# Minibinder variants against a Mycobacteroides Tox-PL protein

The target is a Tox-PL domain-containing protein from Mycobacteroides, possibly represented here by just one domain.

Target sequence: MEAATGKQQVAATPSEIAKYLVDQGPGSHTVVGVDRAGDMAGHWFNAYYDGKKVWAVDGQTNEILGWPPDMDIPGHPVTNWDMGVPKE

Starting minibinder, 92 residues: QRKTYNVTKLLSFEFKKGSKVVRSYNFVAKDGGNTYIFIIAVDKNGKLLSVRLYKYDPDKPKAEAVGDDLKDKVSLDVSSLSKKTLTITVNQ

Folding the sequences together gives this model.
Amino acid sequence: MEAATGKQQVAATPSEIAKYLVDQGPGSHTVVGVDRAGDMAGHWFNAYYDGKKVWAVDGQTNEILGWPPDMDIPGHPVTNWDMGVPKE
Amino acid sequence: QRKTYNVTKLLSFEFKKGSKVVRSYNFVAKDGGNTYIFIIAVDKNGKLLSVRLYKYDPDKPKAEAVGDDLKDKVSLDVSSLSKKTLTITVNQ
């Protein structure tokens, strides 16, 4: 596990993640995780809403991509997305 | 020659690069009507490994890197990377 955030992860589609951040307002962000098929490690990155668009900020690959980023790997497609939300 | 950014922290996370654990800190800055992202890597001992800066344009598919690795050109106390806001000064 590559991330420790103090938040709980909940399953969410890319569209649901984007809607959540838009509802939170400009400057909002959260950690996003993807799981992949097969015996492949998952991947974590930031989603950031600048007030106009949601961006993927991937500190592992050093890439900043549009939403949703293509996180498939040949032979290991993404099977699940989740996002960090505040604990209650 | 000096540029100071007031940045807001995004979430940080750890990942493995080979046998090493790396902690990635990501920060967003607004400057001159532009949005910038810092991606800063630190090893498990707190040693600064890299500092990358990107300028993004919402009309483009991805952000453009600003220069190369800025590790040797920043005035940065690694202990400050846990703060929600800080300033990063680039000496170039």

The site spans target strands carrying nonpolar and aromatic side chains (V31, F45, Y48, W55, V57, I64) among polar ones (H29, N46, N62), plus loop residues such as K53, G59 and Q60. The binder meets it with four strands and a loop. All structures and binding outcomes here are computed predictions, and none comes from an experiment.

## K60S + A63R

Both edits lie in the binder's loop. K60 has no stable partner, while A63 rests against target I64 and shares a backbone hydrogen bond with it. The calculation disfavors this mutant relative to the starting design, which is kept. No reliable pose emerges. Arginine may be too bulky for alanine's place, though the edits cannot be separated.

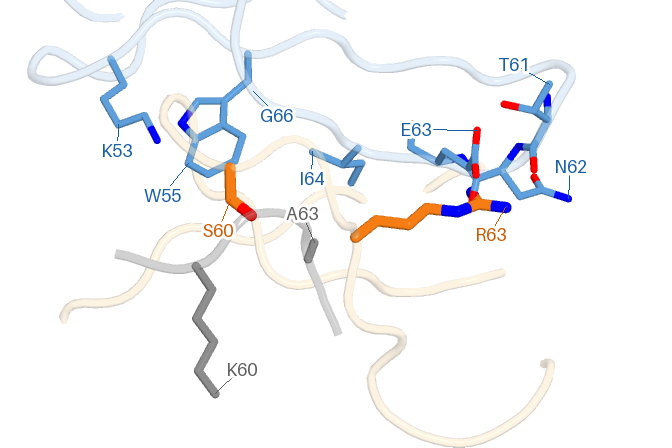
K60S + A63R overlaid on the earlier pose, with old side chains gray, new ones orange and target residues, including K53 and I64, blue. Throughout, dashed lines are the polar contacts of just the one model drawn; the text follows the consensus of the predictions, so the two can differ.

## L11F

On the binder's first strand, L11 touches target H29, T30 and V31, and its backbone hydrogen-bonds to N46. The mutant underperforms the starting design in silico and is dropped. Its placement on the target is uncertain, but a rigid ring plausibly crowds a spot where the backbone approaches closely.

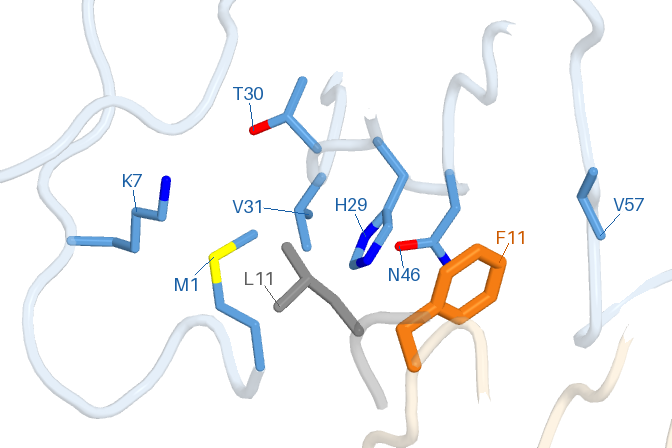
L11F beside target H29, T30, V31 and N46.

## Y56L

Binder loop residue Y56 lies against target W55. With leucine here, the mutant outperforms the start by a wide margin in silico and becomes the best design so far.

L56 contacts both Y48 and W55 of the target. Binder I39 gains target V57 and I64, and binder R52 gains N62, although binder L10 loses V57 and S24 loses its hydrogen bond to G59. The smaller, nonpolar leucine probably fits the two aromatic rings better and lets neighboring strands settle.

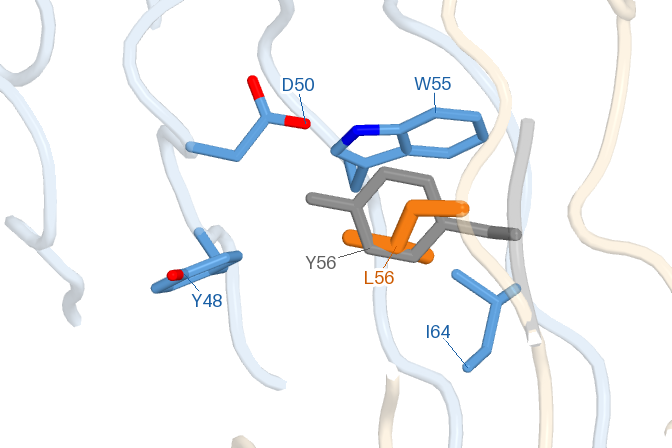
Y56L with target Y48, W55 and I64.

## L11G + I37V

Binder L11 now touches target T5, T30 and V31 and keeps its backbone bond to N46. On the third strand, binder I37 meets target V57 and I64. The calculation favors the pair over the best design so far, and both edits are carried forward.

G11 only grazes target N46, and V37 retains just I64. However, binder L10 adds a backbone hydrogen bond to target H29, and binder F13 reaches G59. Less bulk may help these neighbors seat themselves, but neither edit can be credited alone.

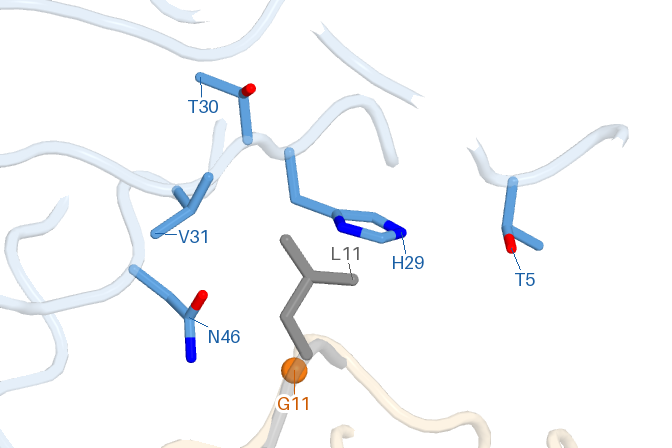
L11G near target T5, T30, V31 and N46.

## V37R

Binder V37 makes a nonpolar contact with target I64. Arginine is strongly disfavored by the calculation, so valine stays. The binder adopts a different pose, with R37 hydrogen-bonding to the backbone of target Q24 and P26. A long, charged side chain probably cannot be accommodated against I64.

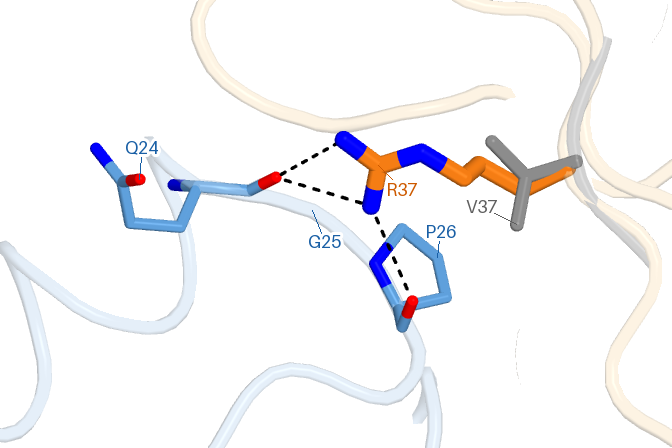
V37R near target Q24 and P26, with the old binder overlaid on the new pose.

## Y54T + L56H

On the fourth strand, binder Y54 hydrogen-bonds to the backbone of target N62 and touches I64. Binder L56 contacts target Y48, W55 and I64. In silico, this mutant badly underperforms the best design so far and is discarded.

T54 keeps I64 but loses the hydrogen bond, while H56 keeps only W55. Binder F13 also trades target G59 and Q60 for V31 and N46. Threonine's short reach, histidine's polarity or both could be responsible.

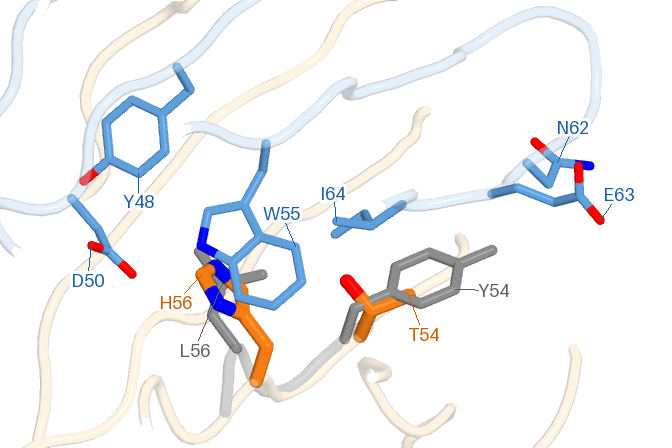
Y54T + L56H with target Y48, W55, N62 and I64.

## K30H

K30, on the binder's second strand, only brushes target Y48 and D50. The calculation is essentially indifferent to the edit, and lysine remains. H30 makes only glancing contact with Y48, which suggests a peripheral position.

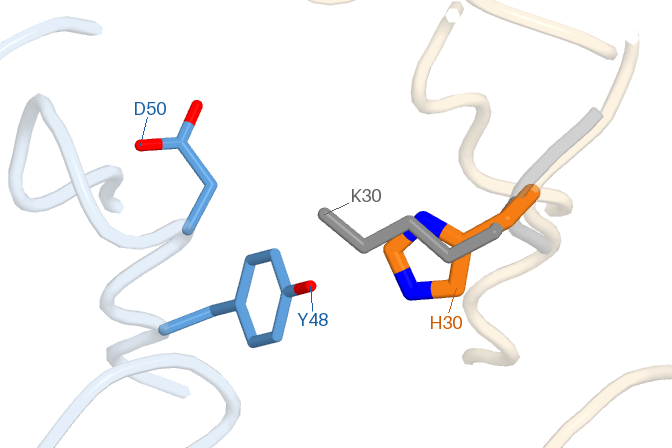
K30H near target Y48 and D50.

## L10Y

First-strand binder residue L10 nestles against target H29, N46 and Y48, with a backbone hydrogen bond to H29. The calculation heavily disfavors tyrosine, and leucine is retained.

Y10 preserves those contacts and adds target V57, while binder I39 loses target N62. These contacts do not readily explain so large a drop.

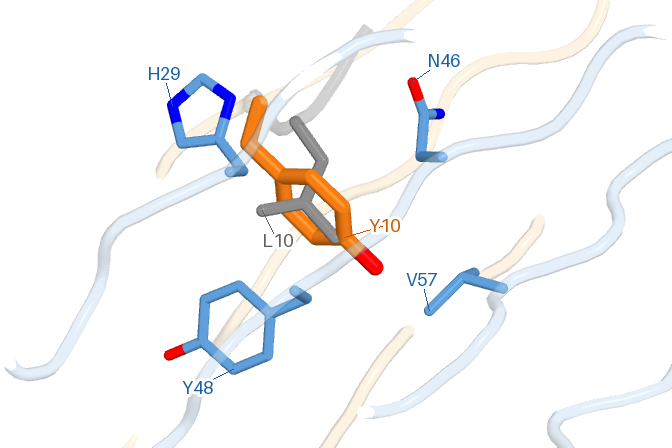
L10Y among target H29, N46, Y48 and V57.

## N26R + P61D

Binder N26, on the second strand, hydrogen-bonds to target N46 and touches V57. In the loop, binder P61 shares a backbone hydrogen bond with target G66. This mutant roughly ties the best design so far in silico and is not adopted.

Both replacements keep these interactions, and D61 adds a salt bridge to target K53. Binder L10 and F13 gain contacts, while I39 and L56 lose some. The changes may offset one another, and a salt bridge exposed to water often contributes little.

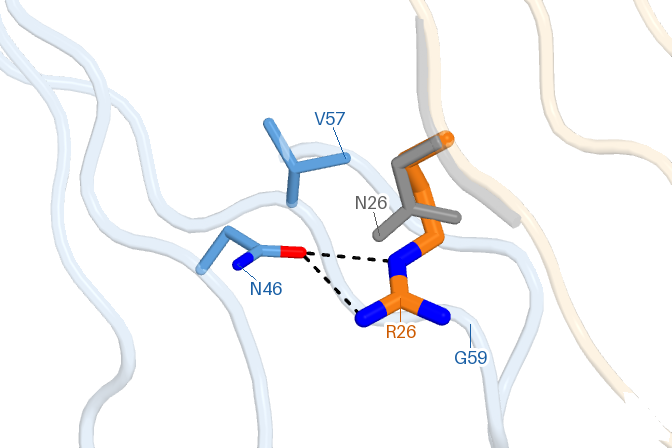
N26R with target N46, V57 and G59.

## L10Q

This edit puts a polar amide where binder L10 meets target H29, N46 and Y48. The mutant underperforms severely in silico and is set aside.

The pose shifts, leaving Q10 scarcely in contact with H29. Binder F13 loses target W44 and F45, and binder I39 loses G59. Taken with L10Y, this suggests that both leucine's shape and its nonpolar character matter.

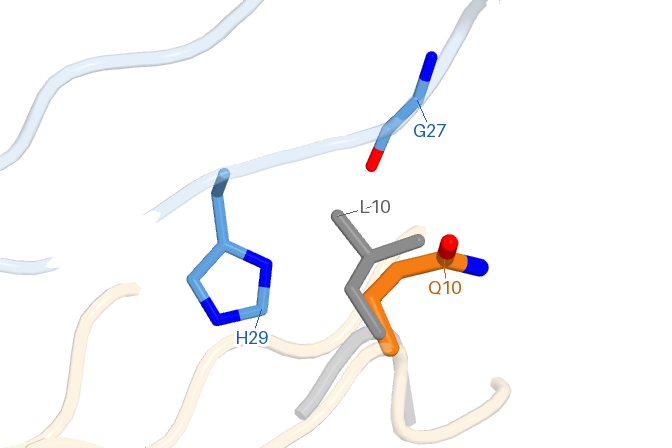
L10Q near target G27 and H29, with the old binder overlaid on the new pose.

## K60Q

In the best design so far, binder K60 hydrogen-bonds through its backbone to target K53. The computed outcome hardly changes, so lysine stays. Glutamine makes the same bond, as might be expected when the binder's side chain takes no part.

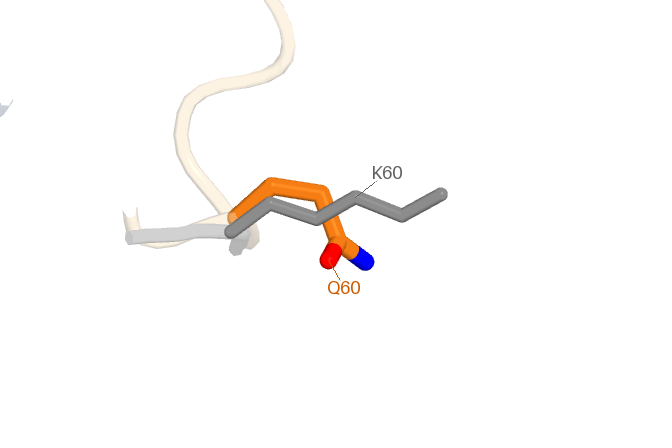
K60Q, with no target residue near enough to be drawn.

## N26D

Here a negative charge replaces the amide of binder N26, which bonds to target N46 and lies against V57. The calculation has no clear preference, and asparagine is kept. D26 maintains both interactions, as arginine does, so hydrogen bonding may matter more here than charge.

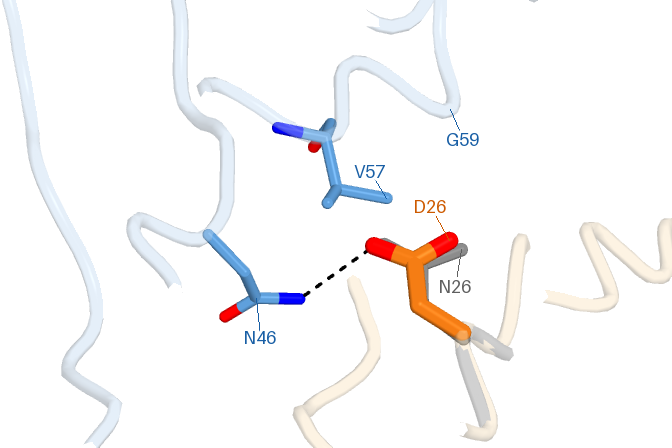
N26D with target N46, V57 and G59.

## L10Q + K60V

Binder L10 sits against target H29, N46 and Y48, while the backbone of binder K60 bonds to target K53. Together, these edits are sharply disfavored by the calculation, and neither is kept. The binder cannot be placed with confidence. L10Q is the likelier cause, since it is very damaging alone.

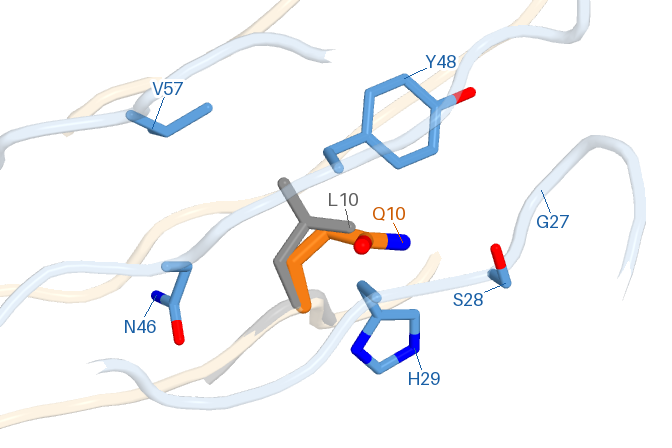
L10Q overlaid on the earlier pose, near target H29, N46 and Y48.

## A41K

On the third strand, binder A41 has no consistent contact with the target. This mutant outperforms the best design so far in silico and takes its place.

K41 hydrogen-bonds to target N62 and to the backbone of G59 and Q60, and it also lies along Q60. Lysine probably spans a gap that alanine cannot, offering its amino group to oxygen atoms around the target loop. Elsewhere, the backbones of binder L10 and G11 bond to target N46, while L10 gives up its bond to H29 and binder F13 leaves G59 and Q60.

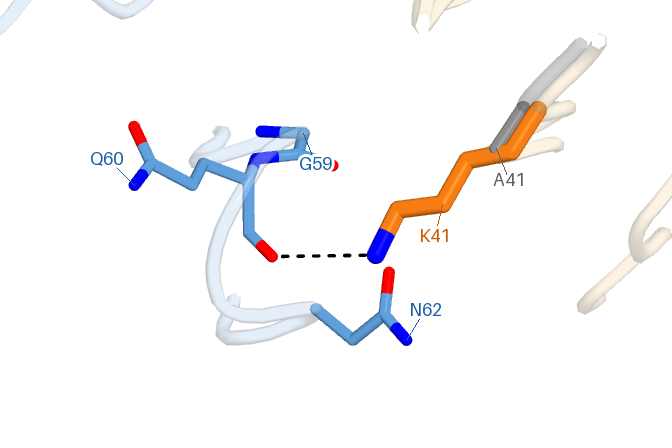
A41K with target G59, Q60 and N62.

## F15N + S24N

Binder F15, on the first strand, touches target Q60, and binder S24, on the second, touches G59. The mutant performs about as well in silico as the best design so far, which stands. Each asparagine keeps its predecessor's contact, suggesting loose side-chain requirements beside this target loop.

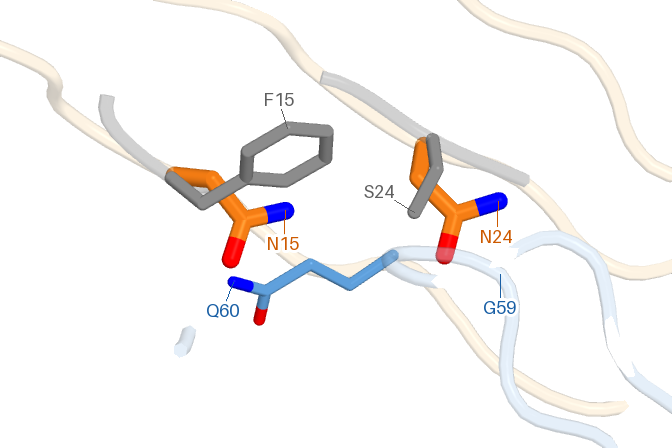
F15N + S24N beside target G59 and Q60.

## E14V + D57W

First-strand binder residue E14 skims target M1, and binder loop residue D57 skims target K53 and W55. The calculation neither favors nor disfavors the pair appreciably, and it is not carried forward. V14 and W57 make the same marginal contacts, so the added nonpolar surface probably goes unburied.

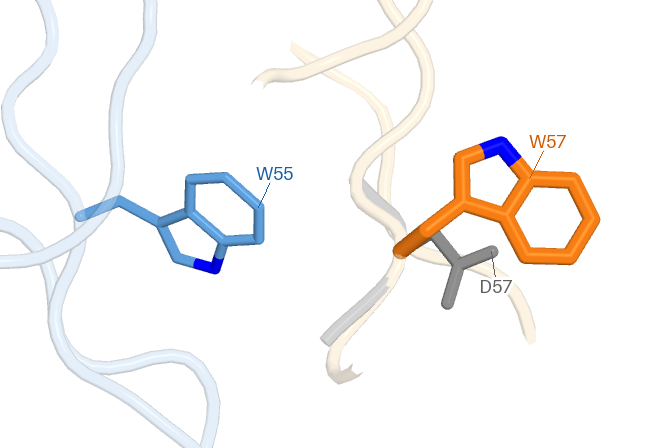
D57W near target W55.

## What this target wants from a binder

The best design overall carries L11G + I37V + A41K + Y56L. It far outperforms the start in silico, and its interface is predicted with confidence.

Final sequence: QRKTYNVTKLGSFEFKKGSKVVRSYNFVAKDGGNTYVFIIKVDKNGKLLSVRLYKLDPDKPKAEAVGDDLKDKVSLDVSSLSKKTLTITVNQ

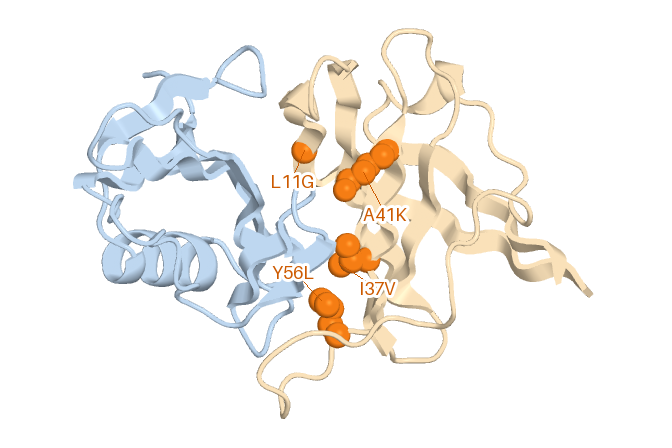
The final complex, with the target pale blue, the binder pale orange and side chains that differ from the start as orange spheres.

The predictions favor nonpolar side chains of moderate size against the target's strands. Clearest are leucine at binder position 10, against target H29, N46, Y48 and V57, and leucine at 56, against target Y48 and W55. Glycine at 11 and valine at 37 are favored as a pair. At binder position 41, the predictions prefer lysine, a long hydrogen-bond donor that reaches target G59, Q60 and N62.

In the model, binder F13 also covers target V31, W44 and F45, binder Y54 bonds to the backbone of target N62, and binder A63 pairs with target I64, though no mutant tests these binder residues alone. Binder position 26 accepts several hydrogen-bonding side chains, and the edits tried at 14, 15, 24, 30, 57 and 61 change little, as does K60Q.

The predictions argue against tyrosine or glutamine at binder position 10, phenylalanine at 11, arginine at 37, and the combinations Y54T + L56H and K60S + A63R.